Mutating a minibinder on the loops of a cupin

The surface our binder covers is made mostly of loops: a turn at the end of an early strand, a loop further along the chain, and a tail rich in glycine and proline. It belongs to a quercetin dioxygenase-like cupin family protein from Actinomycetes. Every structure and outcome here is a prediction model's view of the interface, and none is a laboratory measurement.

Here is the target: MQIVRAAERRTSTTPNATMTTLASPTLGGAQSSLWLVEMPAGIRGPEHSFAGEIVWSLTAGSGIVRVGEVESPLEAGDTVVIPAGELRQFTAGSTGFSGVVTVREGEAFLGDGSSAGVPPWVA

And here is our starting minibinder, 65 residues long: LAEELIEEVLRNFVSFDRELAYRALNEWAEANGLTVEDLPPGSEPRERFFRFLIIVNPDGYRPLQ

This is the structural model for those sequences.
Amino acid sequence: MQIVRAAERRTSTTPNATMTTLASPTLGGAQSSLWLVEMPAGIRGPEHSFAGEIVWSLTAGSGIVRVGEVESPLEAGDTVVIPAGELRQFTAGSTGFSGVVTVREGEAFLGDGSSAGVPPWVA
Amino acid sequence: LAEELIEEVLRNFVSFDRELAYRALNEWAEANGLTVEDLPPGSEPRERFFRFLIIVNPDGYRPLQ
């Protein structure tokens, strides 16, 4: 058993979001990665995918998830399960959104299938 | 080597400043088991790093004009 204490959390900041790693292969020795995400209001993220299935659970705010041509509204309390390799795009609503996210295979890809490696908050 | 890479980031991505670019480079390289010396011009890992920058900064990417 491994406990990751709150003081041990790793924070990654990008121009579009803040991610706080709760557990990962390098933080607590987990096989899955688990992080908090906070997206500012109105931010539209890129279309991308992960090698593994990814699960997003919104804890505050609202947004839209786009998969293919289908857009689905999300509100706090909603959870979305996105299959491995499926391209998706998230857009934060007018008040932004916060969520908790987990993935097992953390390599990320652009829409053309080219690899972007493993993001720092996922490793 | 790293200064030349960082200058390329700043030319291609509007929302990065020098400090953020160095952080992104070092954190991404570590996360992928690499060092800056593994990212010379034209190498596959360097292209992989730039694709990561596109993911985290989609509105700031200016690939050529």

Helices 2 and 3 of the binder, with nearby loops, face the target. Mutations are always in the binder, and we compare each candidate with the best design so far, the template.

1. We begin with P45K and V56I, both in helix 3. P45 has no steady target contact, while V56 rests against the target's T14 and W121 and hydrogen-bonds through its backbone to N16. Predicted outcome: little change in affinity. I56 keeps those partners, probably because isoleucine is a similar beta-branched hydrophobe, and K45 stays off the target. The binder's R51 gains a hydrogen bond to target S114, but its S15 and F16 leave target P15. We keep the template.

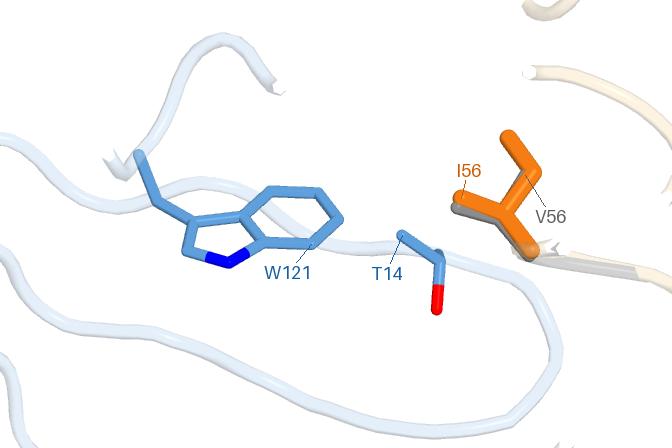
V56I beside target T14 and W121, with the old side chain gray, the new one orange and target residues blue. Only one of the repeated predictions is pictured each time, with dashes for its possible hydrogen bonds; the text counts only contacts that most of the models share.

2. Next come R48F and R51K, also in helix 3. R48 lies along the target's S115, A116 and G117. R51 covers L110 and S114 through A116, and hydrogen-bonds to the backbone of S115. If the binder takes on this pair, its engagement will likely be impaired. F48 reaches only S115, and K51 keeps the packing but loses the hydrogen bond. Arginine's long reach and flat, polar tip may suit this exposed backbone better.

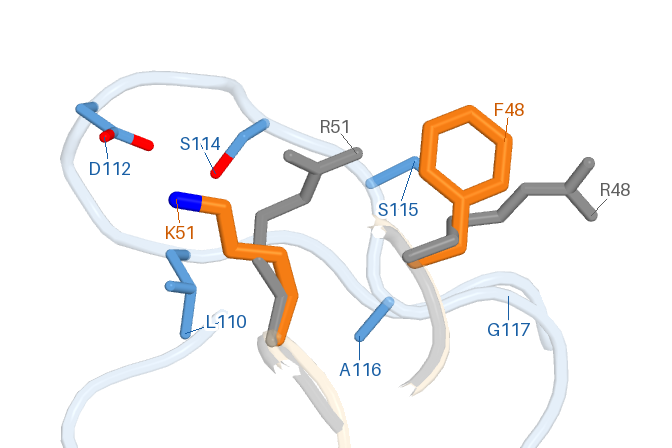
R48F and R51K near target L110 and S114 through G117.

3. Now take F16Y, in a loop, and R23Q, in helix 2. F16 leans on the target's P15, and R23 just grazes T13. These mutations are predicted to leave affinity about where it is. Y16 still meets P15, as we might expect of another aromatic ring, and Q23 gives up only a marginal contact. Neither is carried forward.

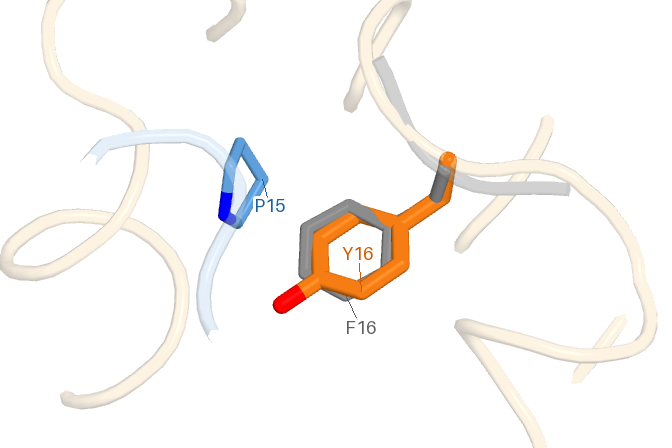
F16Y next to target P15.

4. This candidate combines L20S, E27D and A31E in helix 2 with I54V in helix 3. L20 touches the target's P15, E27 touches P120, A31 skims the tail from V118 onward, and I54 meets L110. Binding-wise, the variant is predicted to be severely impaired. No reliable placement emerges, so we have no new contacts to read. Shortening packing side chains while putting a charge beside the nonpolar tail could explain it, but we cannot single out a mutation.

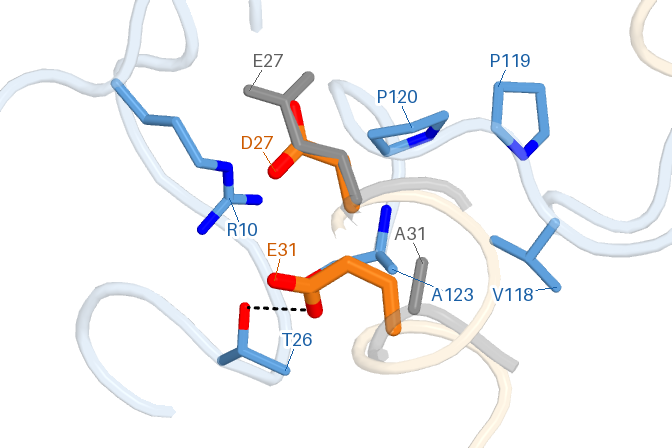
A31E and E27D near target V118, P119, P120 and A123.

5. Here V56I comes with N57T. V56 sits on the target's T14 and W121, and N57, in the loop after helix 3, sits on P15. The computed effect on binding is essentially null. Both replacements keep those partners, suggesting room for modest changes of shape, although the binder's I54 slips off target L110. The template stays.

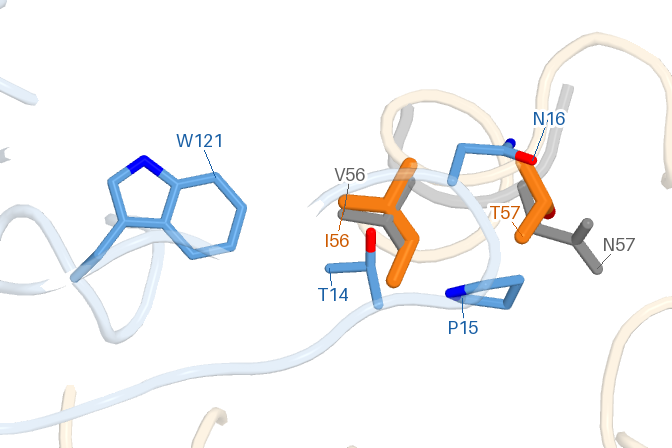
V56I and N57T with target T14, P15, N16 and W121.

6. Consider N32L, R51V, F52Y and N57H. N32, in helix 2, hydrogen-bonds to the backbone of target V118, as R51 does to S115. F52, in helix 3, nestles among A116, P119, P120 and W121, and N57 touches P15. Predicted outcome: a large loss of affinity. The model cannot place this binder with confidence. Leucine and valine side chains cannot make those hydrogen bonds, and tyrosine brings a hydroxyl into a nonpolar site. Any of these may contribute.

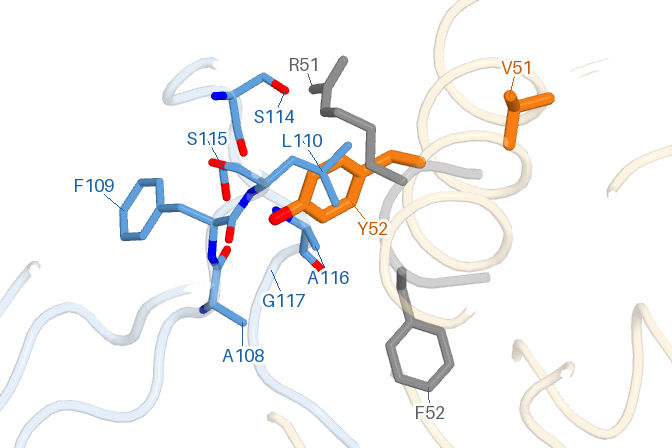
R51V and F52Y, laid onto the template's pose, near target A108 through L110 and S114 through G117.

7. We move to N32S, I55V, V56I and P58E. N32 holds the target's V118. I55, in helix 3, spans P46, H48, L110 and A116, while V56 meets T14 and W121, and the loop residue P58 meets P46. With these mutations, engagement will likely be greatly impaired. S32 loses contact, and V55 retains only H48 and L110. I56 keeps its partners, and E58 even adds a hydrogen bond to the target's E47 backbone. The shorter side chains at 32 and 55 are the likeliest cause.

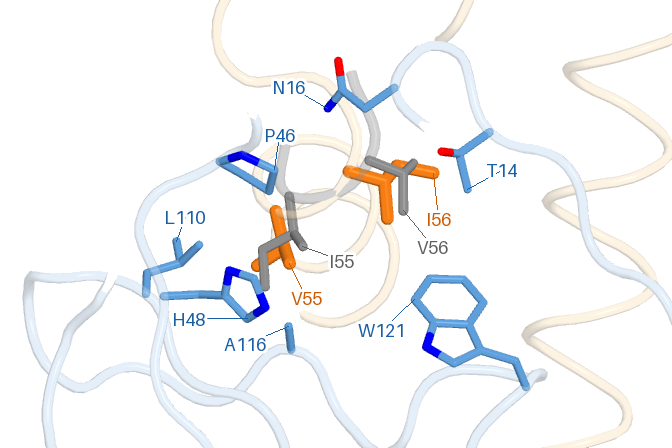
I55V and V56I among target T14, P46, H48, L110, A116 and W121.

8. Now we pair N32A with I54F. N32 packs against the target's G117 and V118 and bonds to the V118 backbone, while I54 rests on L110. The mutations are predicted to compromise affinity. F54 still touches L110 and finds no new partner, and A32 has no steady contact. That points toward the missing amide, though the ring may share the blame.

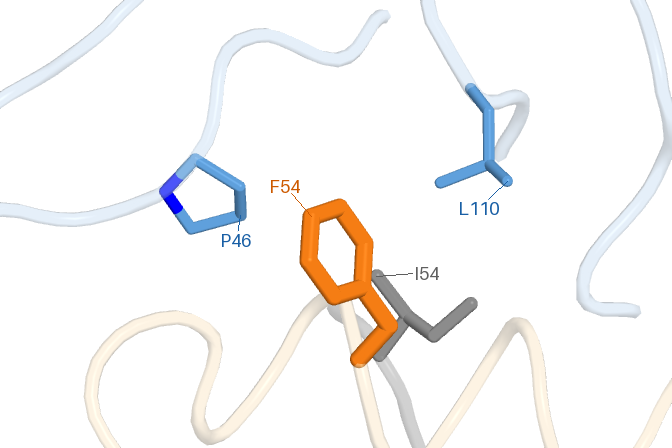
I54F near target P46 and L110.

9. Next we have W28Y, N32F, I54F and V56Y. W28, in helix 2, hydrogen-bonds to the backbone of target A116. N32 meets V118, I54 meets L110, and V56 meets T14 and W121. Binding-wise, the prediction is far worse. No dependable complex forms in the model. The new rings may crowd the interface, and the mutations at 28 and 32 remove groups that bond to the tail.

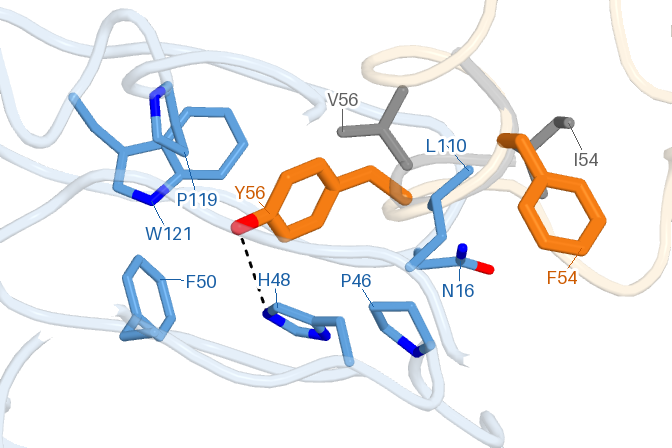
V56Y and I54F near target N16, P46, H48, L110 and W121.

10. This candidate carries F16I, A31V, R51D and P58M. F16 touches the target's P15, A31 brushes the tail, R51 bonds to the S115 backbone, and P58 touches P46. The computed effect on binding is unfavorable. V31 packs more fully, against P120 and A123, and M58 keeps P46. But I16 loses P15, and D51 loses both S114 and the hydrogen bond. A short acid is plausibly a poor substitute for a long hydrogen-bond donor.

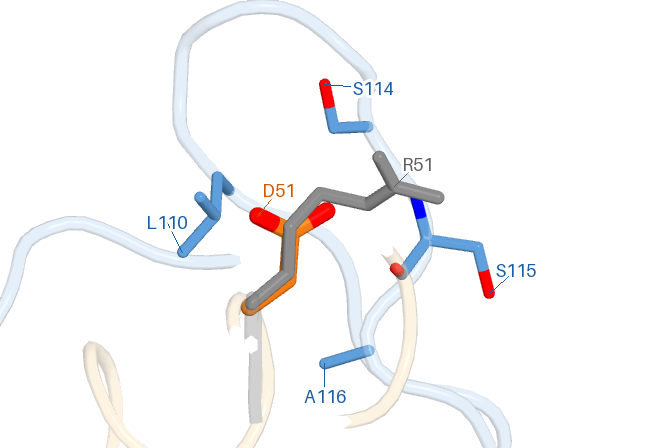
R51D beside target L110, S114, S115 and A116.

11. We now try A2S with V56I. A2, in helix 1, has no steady target contact, and V56 lies against the target's T14 and W121. Predicted outcome: a gain of affinity. S2 stays off the target, I56 keeps the same partners, and the binder's S15 leaves target P15. These contacts do not explain the gain, and V56I makes little difference in candidates 1 and 5. Both mutations enter the template.

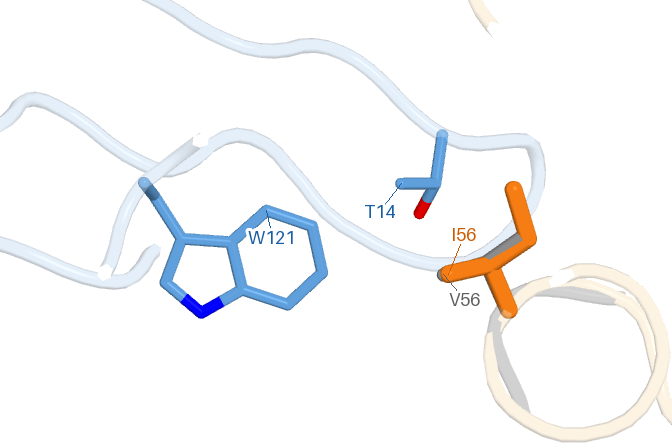
V56I with target T14 and W121.

12. On this template we make A31V, F52K, I54L and I56K. A31 skims the target's tail and I54 touches L110. F52 lies on A116 and P119 through W121, and I56 lies on T14 and W121. If the binder takes these on, its engagement will likely be badly impaired. Its position on the target becomes uncertain. The probable reason is that the lysines bring charge to a patch of proline and tryptophan rings.

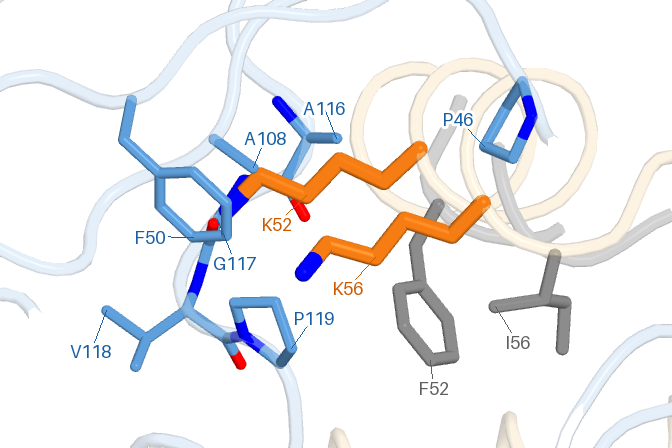
F52K and I56K, laid onto the template's pose, near target P46, F50 and A116 through P119.

13. Next are A24M and N26D, at helix 2 positions with no steady target contact. The mutations are expected to spare affinity without improving it. M24 just reaches the target's T13 and T14, D26 makes no steady contact, and the binder's S15 returns to target P15. Such light touches probably add little, and the template is unchanged.

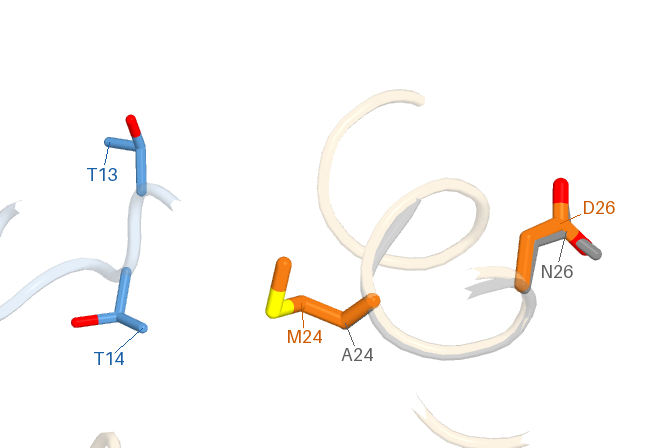
A24M and N26D near target T13 and T14.

14. Now come N32Q and I56L. N32 bonds to the backbone of target V118, and I56 packs against T14 and W121. Binding-wise, the variant is predicted to be greatly impaired. The model finds no trustworthy pose, although both mutations look conservative. Glutamine moves the amide further out and leucine moves the branch point, so exact geometry may matter at one or both sites.

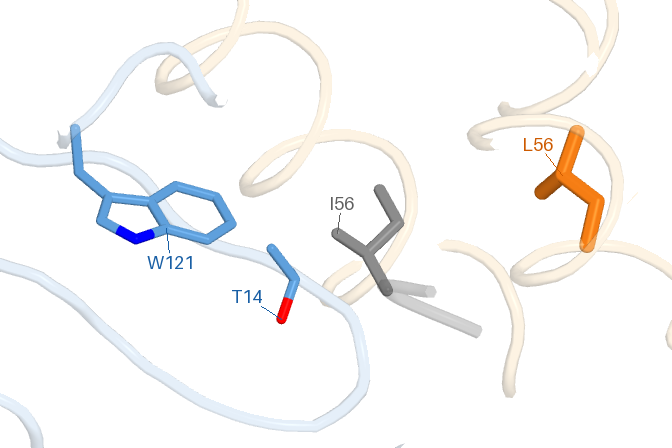
I56L, laid onto the template's pose, with target T14 and W121.

15. We combine N12R, in helix 1, with A24M, N26D and N57S. Of the old residues, only N57 steadily touches the target, at P15. The computed effect on binding is favorable. S57 now grazes target N16, and the backbone of the binder's I55 gains a hydrogen bond to N16, while P58 leaves target P46. M24 brushes T13 and T14, and R12 and D26 stay clear. The small serine may let this segment settle against the target's turn, but no candidate tests it alone. All four mutations join the template.

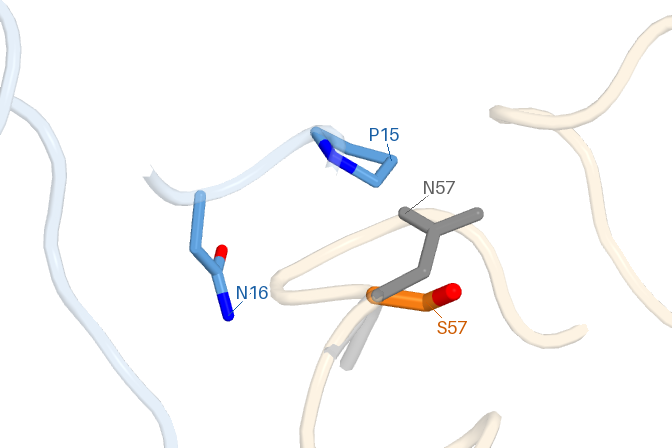
N57S beside target P15 and N16.

16. Here we have E3D, in helix 1, and V14R, in the following loop. Neither old residue has a steady target contact. Predicted outcome: no real change in affinity. The new residues also stay off the target, which probably explains their tolerance, though the binder's N32 regains contact with target G117. We keep the template.

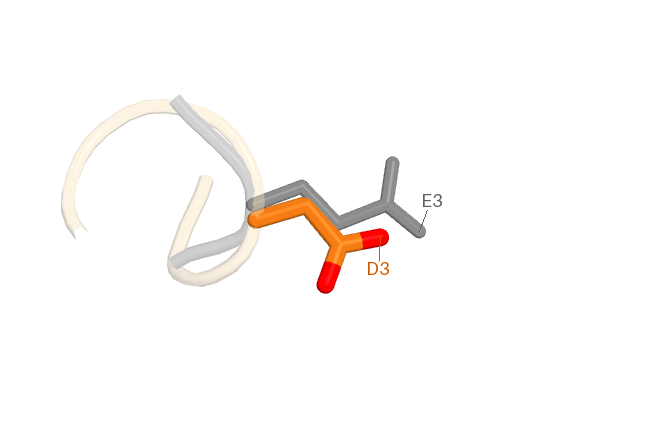
E3D, with no target residue close enough to be drawn.

17. R12N and I56V restore two starting residues. R12 has no steady contact, and I56 rests on the target's T14 and W121. With these reversions, engagement will likely be preserved. V56 keeps that packing. Backbone hydrogen bonds appear from the binder's V56 and S57 to target N16, and from its D59 to target R44, yet bring no clear advantage. Neither R12 nor the larger side chain at 56 seems essential, and the template stays.

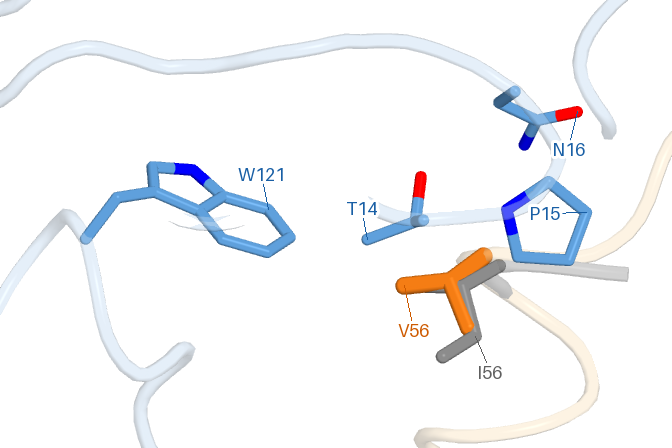
I56V with target T14, P15, N16 and W121.

18. We turn to R48A and F52I. R48 runs along the target's S115 through G117, and F52 covers A116 and P119 through W121. The mutations are predicted to compromise affinity severely. No convincing binding position remains. Alanine lacks arginine's reach and isoleucine lacks a flat ring, so the pair probably removes much of the grip on the tail.

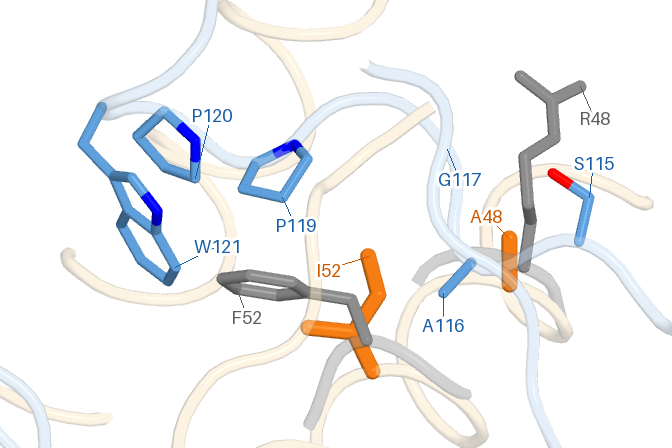
F52I and R48A, laid onto the template's pose, near target S115 through G117 and P119 through W121.

Our best design is therefore candidate 15, carrying A2S, N12R, A24M, N26D, V56I and N57S. Its modelled interface is confident, and it is predicted to bind far better than the start.

Here is its sequence: LSEELIEEVLRRFVSFDRELAYRMLDEWAEANGLTVEDLPPGSEPRERFFRFLIIISPDGYRPLQ

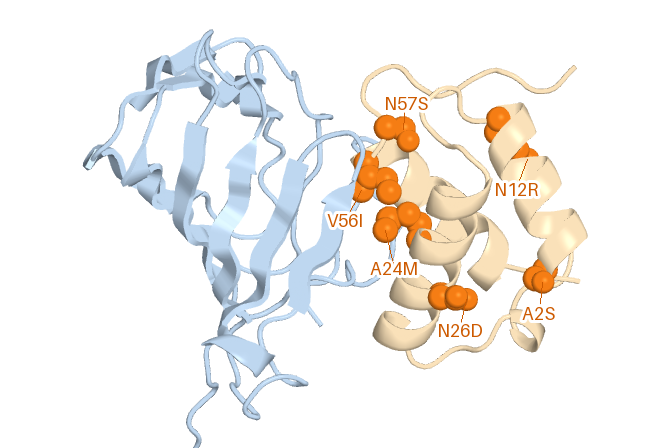
The final complex, with the target pale blue, the binder pale orange and the side chains that differ from the start as orange spheres.

So what does this target want? Since our mutations always come in groups, each preference is an inference. Along the tail, the predictions favor side chains that hydrogen-bond to exposed backbone: the binder's W28 to target A116, N32 to V118, and R51 to S115, with R48 lying alongside. They also favor well-fitted hydrophobes: phenylalanine at binder position 52 against the target's P119, P120 and W121, isoleucines at 54 and 55 against L110, and isoleucine or valine at 56 against T14 and W121. At the target's P15 and N16 turn, the best design keeps the binder's L20 and has a small serine at 57.

The predictions leave most freedom at positions that do not touch the target. They argue against shortening the binder's arginines at 48 and 51, placing charge at 52 or 56, and replacing N32 or F52, even with a close chemical relative.